Q: How can a nanobody grip a site on the bacterial addiction module toxin RelE where charged and hydrophobic side chains lie close together?

The target sequence: MRAVFIESSEFTEWVRDYLPDESYAALQRELMADPEKGTPMPGCGGLRKVRTPDPRRGKGKRGGARVIYLHVPDVNQFFLLDVFGKDEKDDLSPQEKRILATLADQLKRRARSTAPRRKGGRSKP

The starting nanobody: EVQLVESGGGVVQPGGSLRLSCAASGFTLSDRSMYWYRQAAGIERELIAAITDAGLALYVDSVKGRFTISRDNSENTMYLQMNSLRAEDTGLYYCARSSSGVIIFGSSDEYFSWGQGTLVTVSS

Structure prediction before any mutation:
């Protein structure tokens, strides 16, 4: 089953700053080979956080960029929800985790009801 | 420059309703996830509702079923309709957007643009 990558508006806006050149394509290949590469975010409905493999590129500084994503295995879809650098985010509150879990559930239901799902509706022209 | 201006706060009795507005300028509101936070006296701001760029509304349990987030893209304005208000809903209400490579949460002030807040007081 082919992988589909769907970007949030915020991810689309910032991905070029944090994952320039080949860094984004490399991340996509890593996730296709190992969808569970990212560390699970506790209480967030299956969202994972993955660190990029080239910390010297992009706005993430020496710590590299982090990407928040959800993989829906049944339809092999990846939602790319956030990209940011080391130390750019605080820990999530319990309320924020519950909202993210609700978002994850809704994305899973939408992915399953509308497959096949087109890659990134907000891709840059 | 990015500006967010909240309005619509006031004093209301328990069970009452208020509609808050967040007028945005300097960016297109529908291109981003937007948030409502509130802050009661003596505690940190807490997330209460979000609307994604795709229009998906999300709520914390304490307001679900009572509050409705929405937006009017032609007015570049987000709203929070608050029904069945309770004393614990009293606080300063802020709208927010992410100001850098952060999309949903991670509540650092550095990464969010905030309005000045609008005060909601629920008292008998």
């Amino acid at each position: 089953m082919r992988a589909v990558f769907i970007e949030s508006s915020e991810f689309t806006e910032w991905v070029r700053d944090y994952l320039p050149d080949e860094s984004y394509a490399a991340l996509q290949r890593e996730l296709m080979a190992d969808p569970e590469k990212g560390t699970p975010m506790p209480g967030c409905g299956g969202l994972r956080k993955v660190r990029t493999p080239d910390p010297r590129r992009g706005k993430g500084k020496r710590g590299g960029a982090r990407v928040i994503y959800l993989h829906v295995p049944d339809v092999n879809q990846f939602f790319l929800l956030d990209v940011f650098g080391k130390d750019e985010k605080d820990d999530l509150s319990p309320q924020e985790k519950r909202i993210l879990a609700t978002l994850a559930d809704q994305l899973k239901r939408r992915a399953r009801s509308t497959a096949p799902r087109r890659k990134g509706g907000r891709s840059k022209p | 420059e990015v500006q967010l201006v909240e309005s619509g706060g006031g004093v209301v009795q328990p069970g009452g309703s208020l509609r808050l507005s967040c007028a945005a300028s300097g960016f297109t509101l529908s291109d981003r996830s937007m948030y409502w936070y509130r802050q009661a006296a003596g505690i940190e701001r807490e997330l209460i509702a979000a609307i994604t760029d795709a229009g998906l509304a999300l709520y914390v349990d304490s307001v679900k079923g009572r509050f409705t987030i929405s937006r009017d893209n032609s007015e570049n304005t987000m709203y929070l309709q608050m029904n069945s208000l309770r004393a614990e809903d009293t606080g300063l209400y802020y709208c927010a957007r992410s100001s850098s490579g952060v999309i949903i949460f991670g509540s650092s002030d550095e990464y969010f643009s905030w309005g000045q807040g609008t005060l909601v007081t629920v008292s008998s």

A: It must cover nonpolar surface without leaving buried charges unpaired. All structures and binding effects here are computed, not measured. Numbering is sequential along each chain, not an antibody scheme. Mutated residues are the binder's, and their contact partners are RelE's.

Q: S33 hydrogen-bonds to RelE's E10, and L56 rests against Q106. Judge S33→H + L56→Q: does predicted binding drop?

A: Yes, it drops, and no reliable pose emerges. Losing serine's hydrogen bond may contribute.

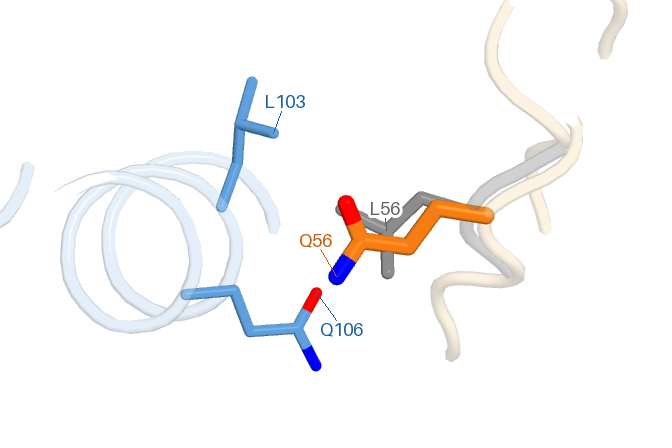
L56→Q overlaid on the earlier pose near RelE's L103 and Q106, with the old side chain gray, the new orange and target residues blue. The close-ups each come from a single predicted structure, whose polar contacts are dashed; the description keeps to bonds found in a majority of the models.

Q: R32 forms a salt bridge with E13, while F105 lies against E96, I99 and L100. With R32→S + F105→G, is binding tightened or loosened?

A: Greatly loosened, by the look of the prediction. The pose is uncertain, but both a charge and a large hydrophobic ring are gone.

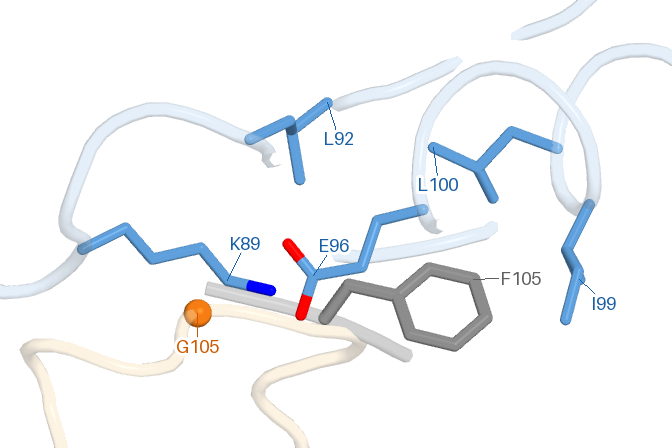
F105→G overlaid on the earlier pose near RelE's E96, I99 and L100.

Q: S108 grazes D90. Would R32→H + S108→Y, also replacing E13's partner, make a stronger or weaker binder?

A: Weaker, as modelled, with no dependable pose. Mostly neutral histidine probably cannot sustain the salt bridge.

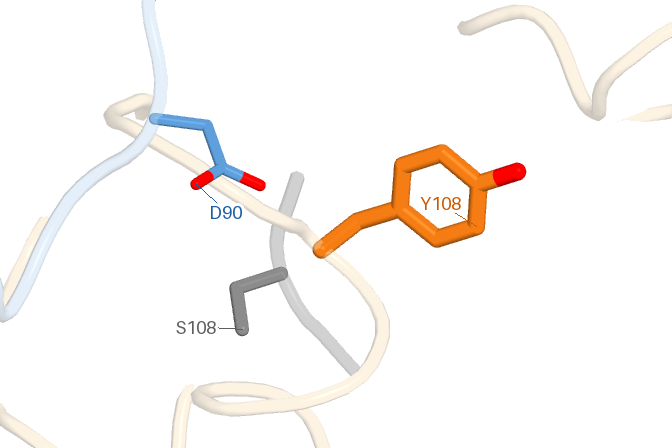
S108→Y overlaid on the earlier pose near RelE's D90.

Q: D31 brushes S9, D53 hydrogen-bonds to it, and S100's backbone bonds to W14. How does D31→S + D53→R + S100→L + F105→V fare?

A: It is predicted to fare far worse. Four changes and an unresolved pose leave the cause unclear.

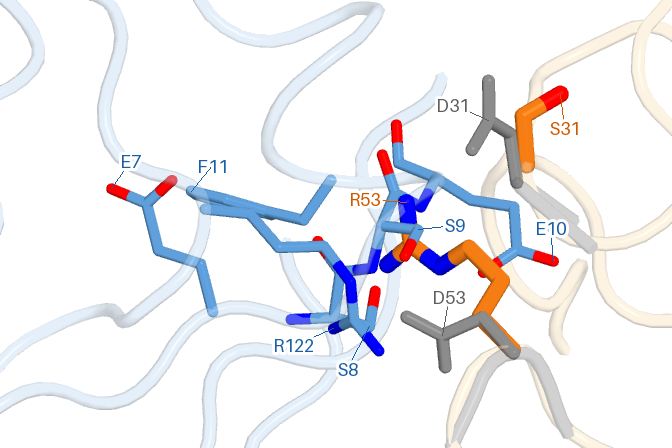
D53→R + D31→S overlaid on the earlier pose near RelE's S9 and E10.

Q: Does D53→N + L56→Q, altering the partners of S9 and Q106, compromise binding?

A: Yes, in the prediction, which offers no trustworthy pose. Both mutants containing L56→Q lose, hinting that leucine's nonpolar surface matters.

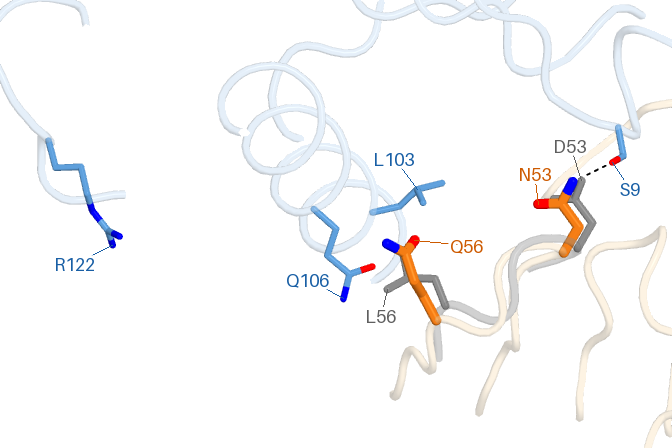
D53→N + L56→Q near RelE's S9, L103 and Q106.

Q: I103 contacts E10, L81 and D82. How does binding shift with R32→Y + I103→G?

A: Computed binding shifts sharply downward. New contacts are uncertain, but losing the E13 salt bridge and isoleucine's bulk could both hurt.

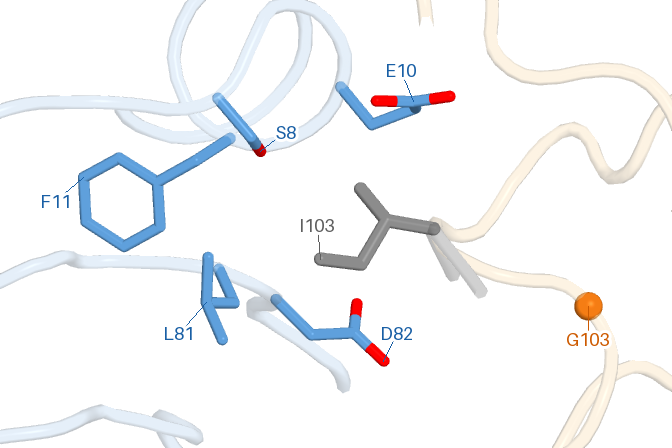
I103→G overlaid on the earlier pose near RelE's E10, L81 and D82.

Q: Judge S33→A + F105→P, which changes partners of E10 and I99: does binding drop?

A: Yes, it is predicted to drop, without a settled pose. The missing hydroxyl, missing aromatic ring or stiffer loop might be responsible.

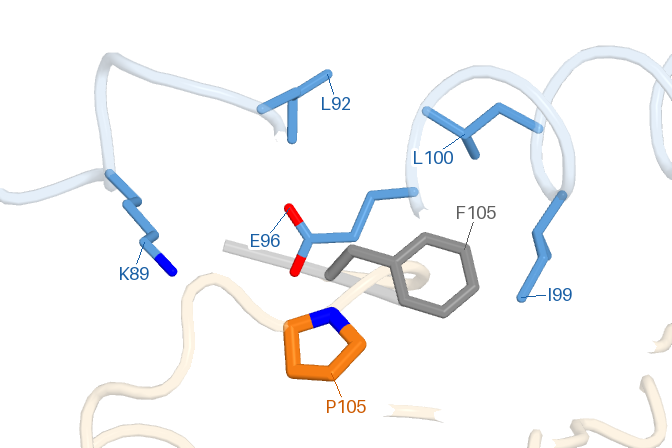
F105→P near RelE's L92, I99 and L100.

Q: S107 skims D90, and Y111 hydrogen-bonds to the backbone of D87 and E88. With I103→P + F105→R + S107→G + Y111→R, is binding tightened or loosened?

A: Seemingly neither, as computed, so the start remains the current lead. The pose shifts: R105 forms salt bridges with D82 and E88, and R111 pairs with D82 and meets W14. These may offset lost hydrophobic packing.

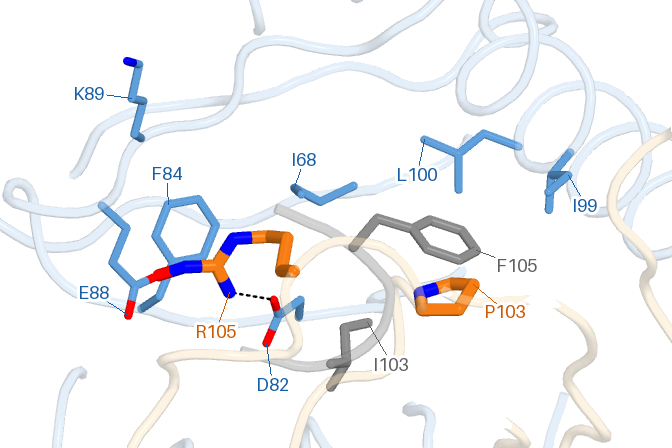
F105→R + I103→P near RelE's D82, F84, E88 and L100.

Q: L58 sits against I99, T102 and L103, while V102 lightly touches the strand around V83. Would L58→F + V102→A + S107→I + Y111→F bind more strongly or weakly?

A: More weakly, the prediction says, with placement uncertain. Removing Y111's hydrogen-bonding hydroxyl is one possible cause.

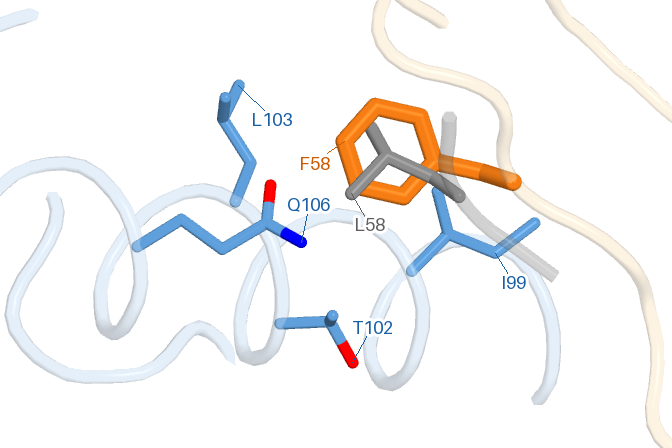
L58→F near RelE's I99, T102 and L103.

Q: I104, beside the binder's F105, just reaches D82, K89 and L100. How does I104→K + F105→D fare?

A: Far worse, as modelled. No firm pose results, though aspartate seems ill suited to acidic E96 and its hydrophobic neighbours.

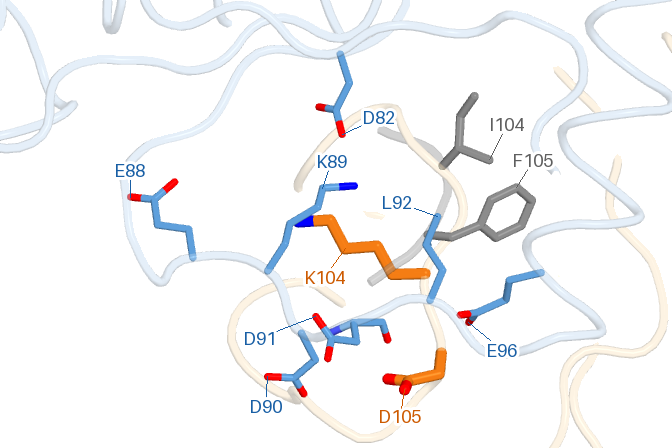
F105→D + I104→K overlaid on the earlier pose near RelE's D82, K89 and E96.

Q: A54 has no steady partner, Y59 grazes I99, and G101 brushes W14, D82 and V83. Does D53→G + A54→V + Y59→F + G101→L compromise binding?

A: Yes, predicted binding suffers, and the pose is unclear. Leucine might crowd the space around position 101.

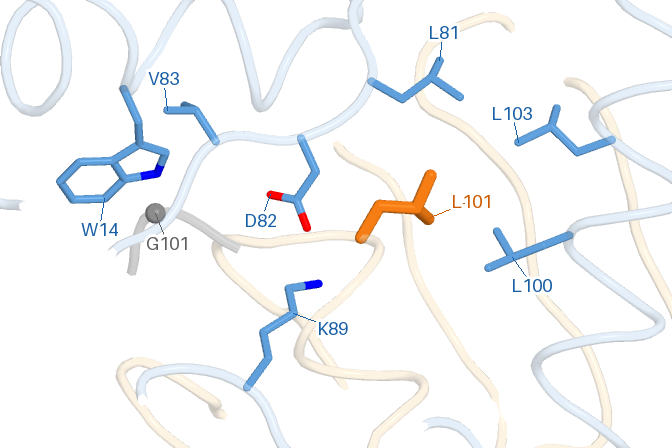
G101→L overlaid on the earlier pose near RelE's W14, D82 and V83.

Q: Given V102's light contacts and Y111's bonds to D87 and E88, how does binding shift with V102→P + Y111→R?

A: It shifts upward in the prediction, making this the current lead. P102 nestles against W14, Y18 and V83, while R111 only skims E88. The binder's A57 and G106 gain backbone hydrogen bonds to Q106 and D90, respectively. Proline may shape CDR3 favorably, but neither mutation is isolated.

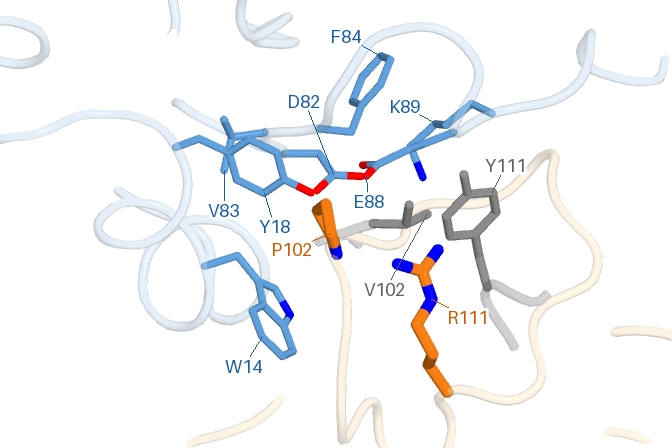
V102→P + Y111→R near RelE's W14, Y18, V83 and E88.

Q: Now A54 grazes R110, and S100 has no steady contact. Judge A54→F + S100→G: does binding drop?

A: No, predicted binding climbs, and both mutations carry forward. F54 reaches I6, S8, F79 and L107, while G100 makes only glancing contacts. Covering that largely hydrophobic patch from CDR2 plausibly helps.

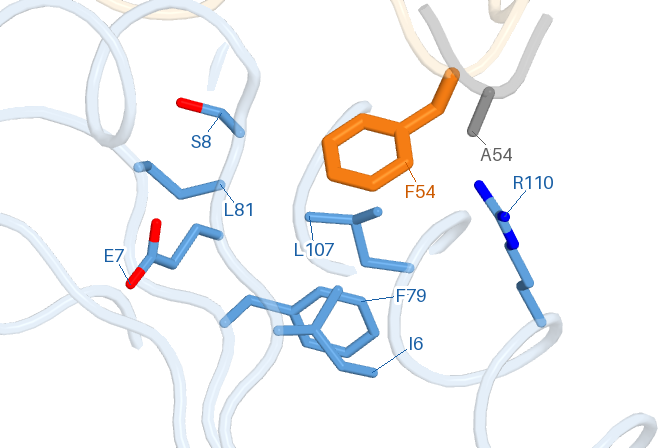
A54→F near RelE's I6, S8, F79 and L107.

Q: T52 brushes L103, D53 bonds to S9 beside like-charged E10, and L58 and Y59 touch I99. With T52→H + D53→F + L58→N + Y59→A, is binding tightened or loosened?

A: Greatly tightened, by the look of the model, and this becomes the current lead. H52 rests on L103, F53 meets S8, F79, L81 and L107, and N58 hydrogen-bonds to T102. Trading charge repulsion for aromatic packing probably helps, though all four changes arrive together.

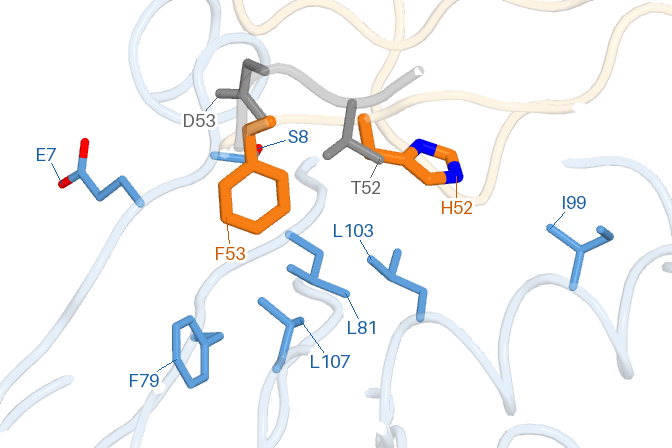
D53→F + T52→H near RelE's F79, L81, L103 and L107.

Q: I103 now fits among I68, D82, F84, K89 and L100, and R111 bonds to E88's backbone. Would I103→M + R111→Y make a stronger or weaker binder?

A: Much weaker, as computed. M103 keeps only L100, and Y111 finds no steady partner. The pocket may prefer a branched side chain, though losing arginine could also matter.

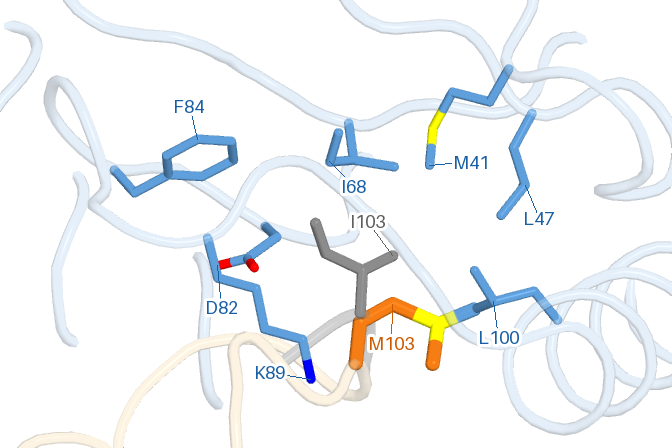
I103→M near RelE's I68, F84 and L100.

Q: F54 contacts I6, L107 and R110; G101 bonds to D82; I104 meets K89; and F105 covers L92, E96, I99 and L100. How does F54→R + G101→S + I104→T + F105→L fare?

A: It fares far worse in the prediction. R54 keeps I6 but loses L107, S101 touches D82 without the hydrogen bond, and T104 and L105 hardly reach RelE. Reduced hydrophobic burial is a likely reason.

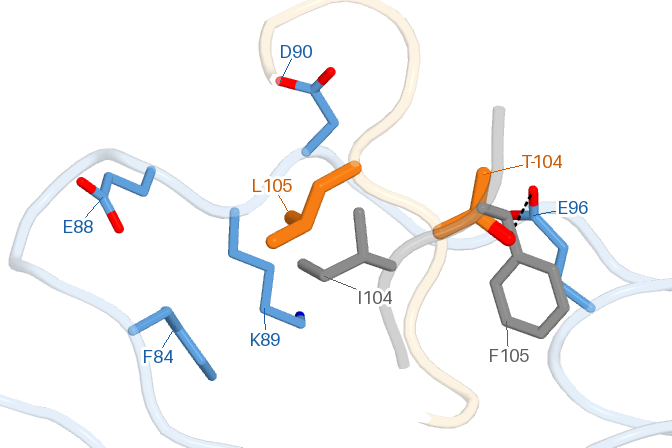
F105→L + I104→T near RelE's K89, D90 and E96, with the old binder overlaid on the new pose.

Q: D31's backbone bonds to S9, H52 and F53 cover the patch around L103 and L107, and I103 fills its pocket. Does D31→N + H52→T + F53→E + I103→G compromise binding?

A: Yes, severely, as modelled. N31 and T52 preserve their contacts, but E53 bonds to S9 with its charge near E10, and G103 merely grazes K89. Repulsion and lost packing probably dominate.

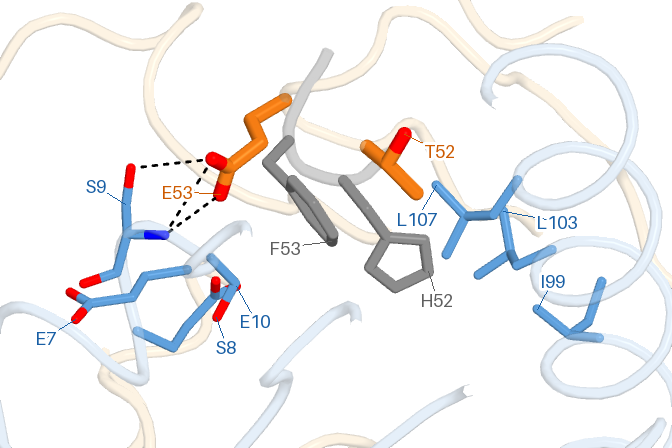
F53→E + H52→T near RelE's S9, E10 and L103.

Q: A57's backbone bonds to Q106, and F105 still covers L92, I99 and L100. How does binding shift with A57→T + F105→K?

A: Predicted binding shifts downward. T57 retains the bond. K105 touches E96 and makes a backbone hydrogen bond with D90, apparently too little to replace the ring's hydrophobic contacts.

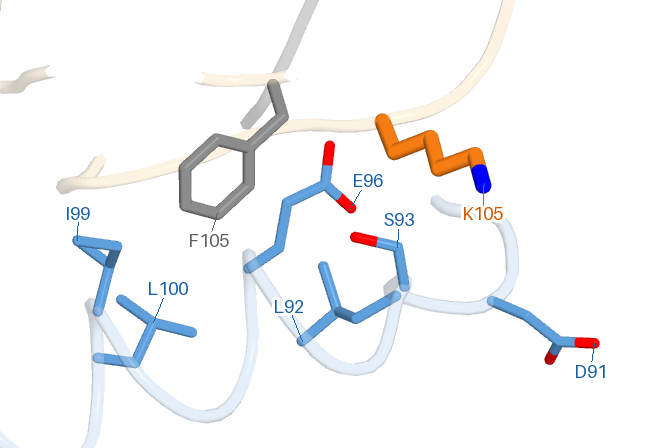
F105→K near RelE's L92, E96, I99 and L100.

Q: Which design comes out best overall?

A: The one carrying T52→H + D53→F + A54→F + L58→N + Y59→A + S100→G + V102→P + Y111→R, predicted to bind far better than the start.

Its sequence: EVQLVESGGGVVQPGGSLRLSCAASGFTLSDRSMYWYRQAAGIERELIAAIHFFGLANAVDSVKGRFTISRDNSENTMYLQMNSLRAEDTGLYYCARSSGGPIIFGSSDERFSWGQGTLVTVSS

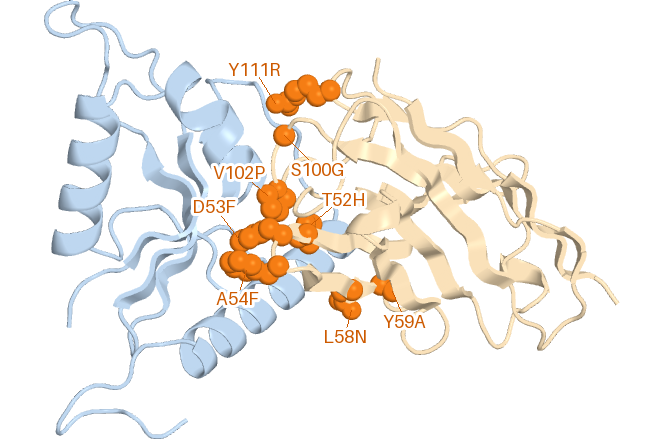
The final complex, with RelE pale blue, the binder pale orange and side chains differing from the start as orange spheres.

Q: What does RelE want from a binder?

A: The predictions favor two hydrophobic anchors, although no mutation is tested alone. In CDR2, aromatic F53 and F54 cover RelE's I6, F79, L81 and L107, flanked by the binder's H52 and L56. In CDR3, rigid P102 ends up against L81 and L103, branched I103 fills the pocket by I68 and F84, and aromatic F105 covers L92, I99 and L100.

Around these, they favor polar pairings: the binder's R32 with E13, S33 with E10, N58 with T102, and D61 with R98. They argue against an acid at binder position 53, removing the charge at 32, glycine or methionine at 103, and losing the ring at 105, which breaks even only in a shifted pose with new salt bridges.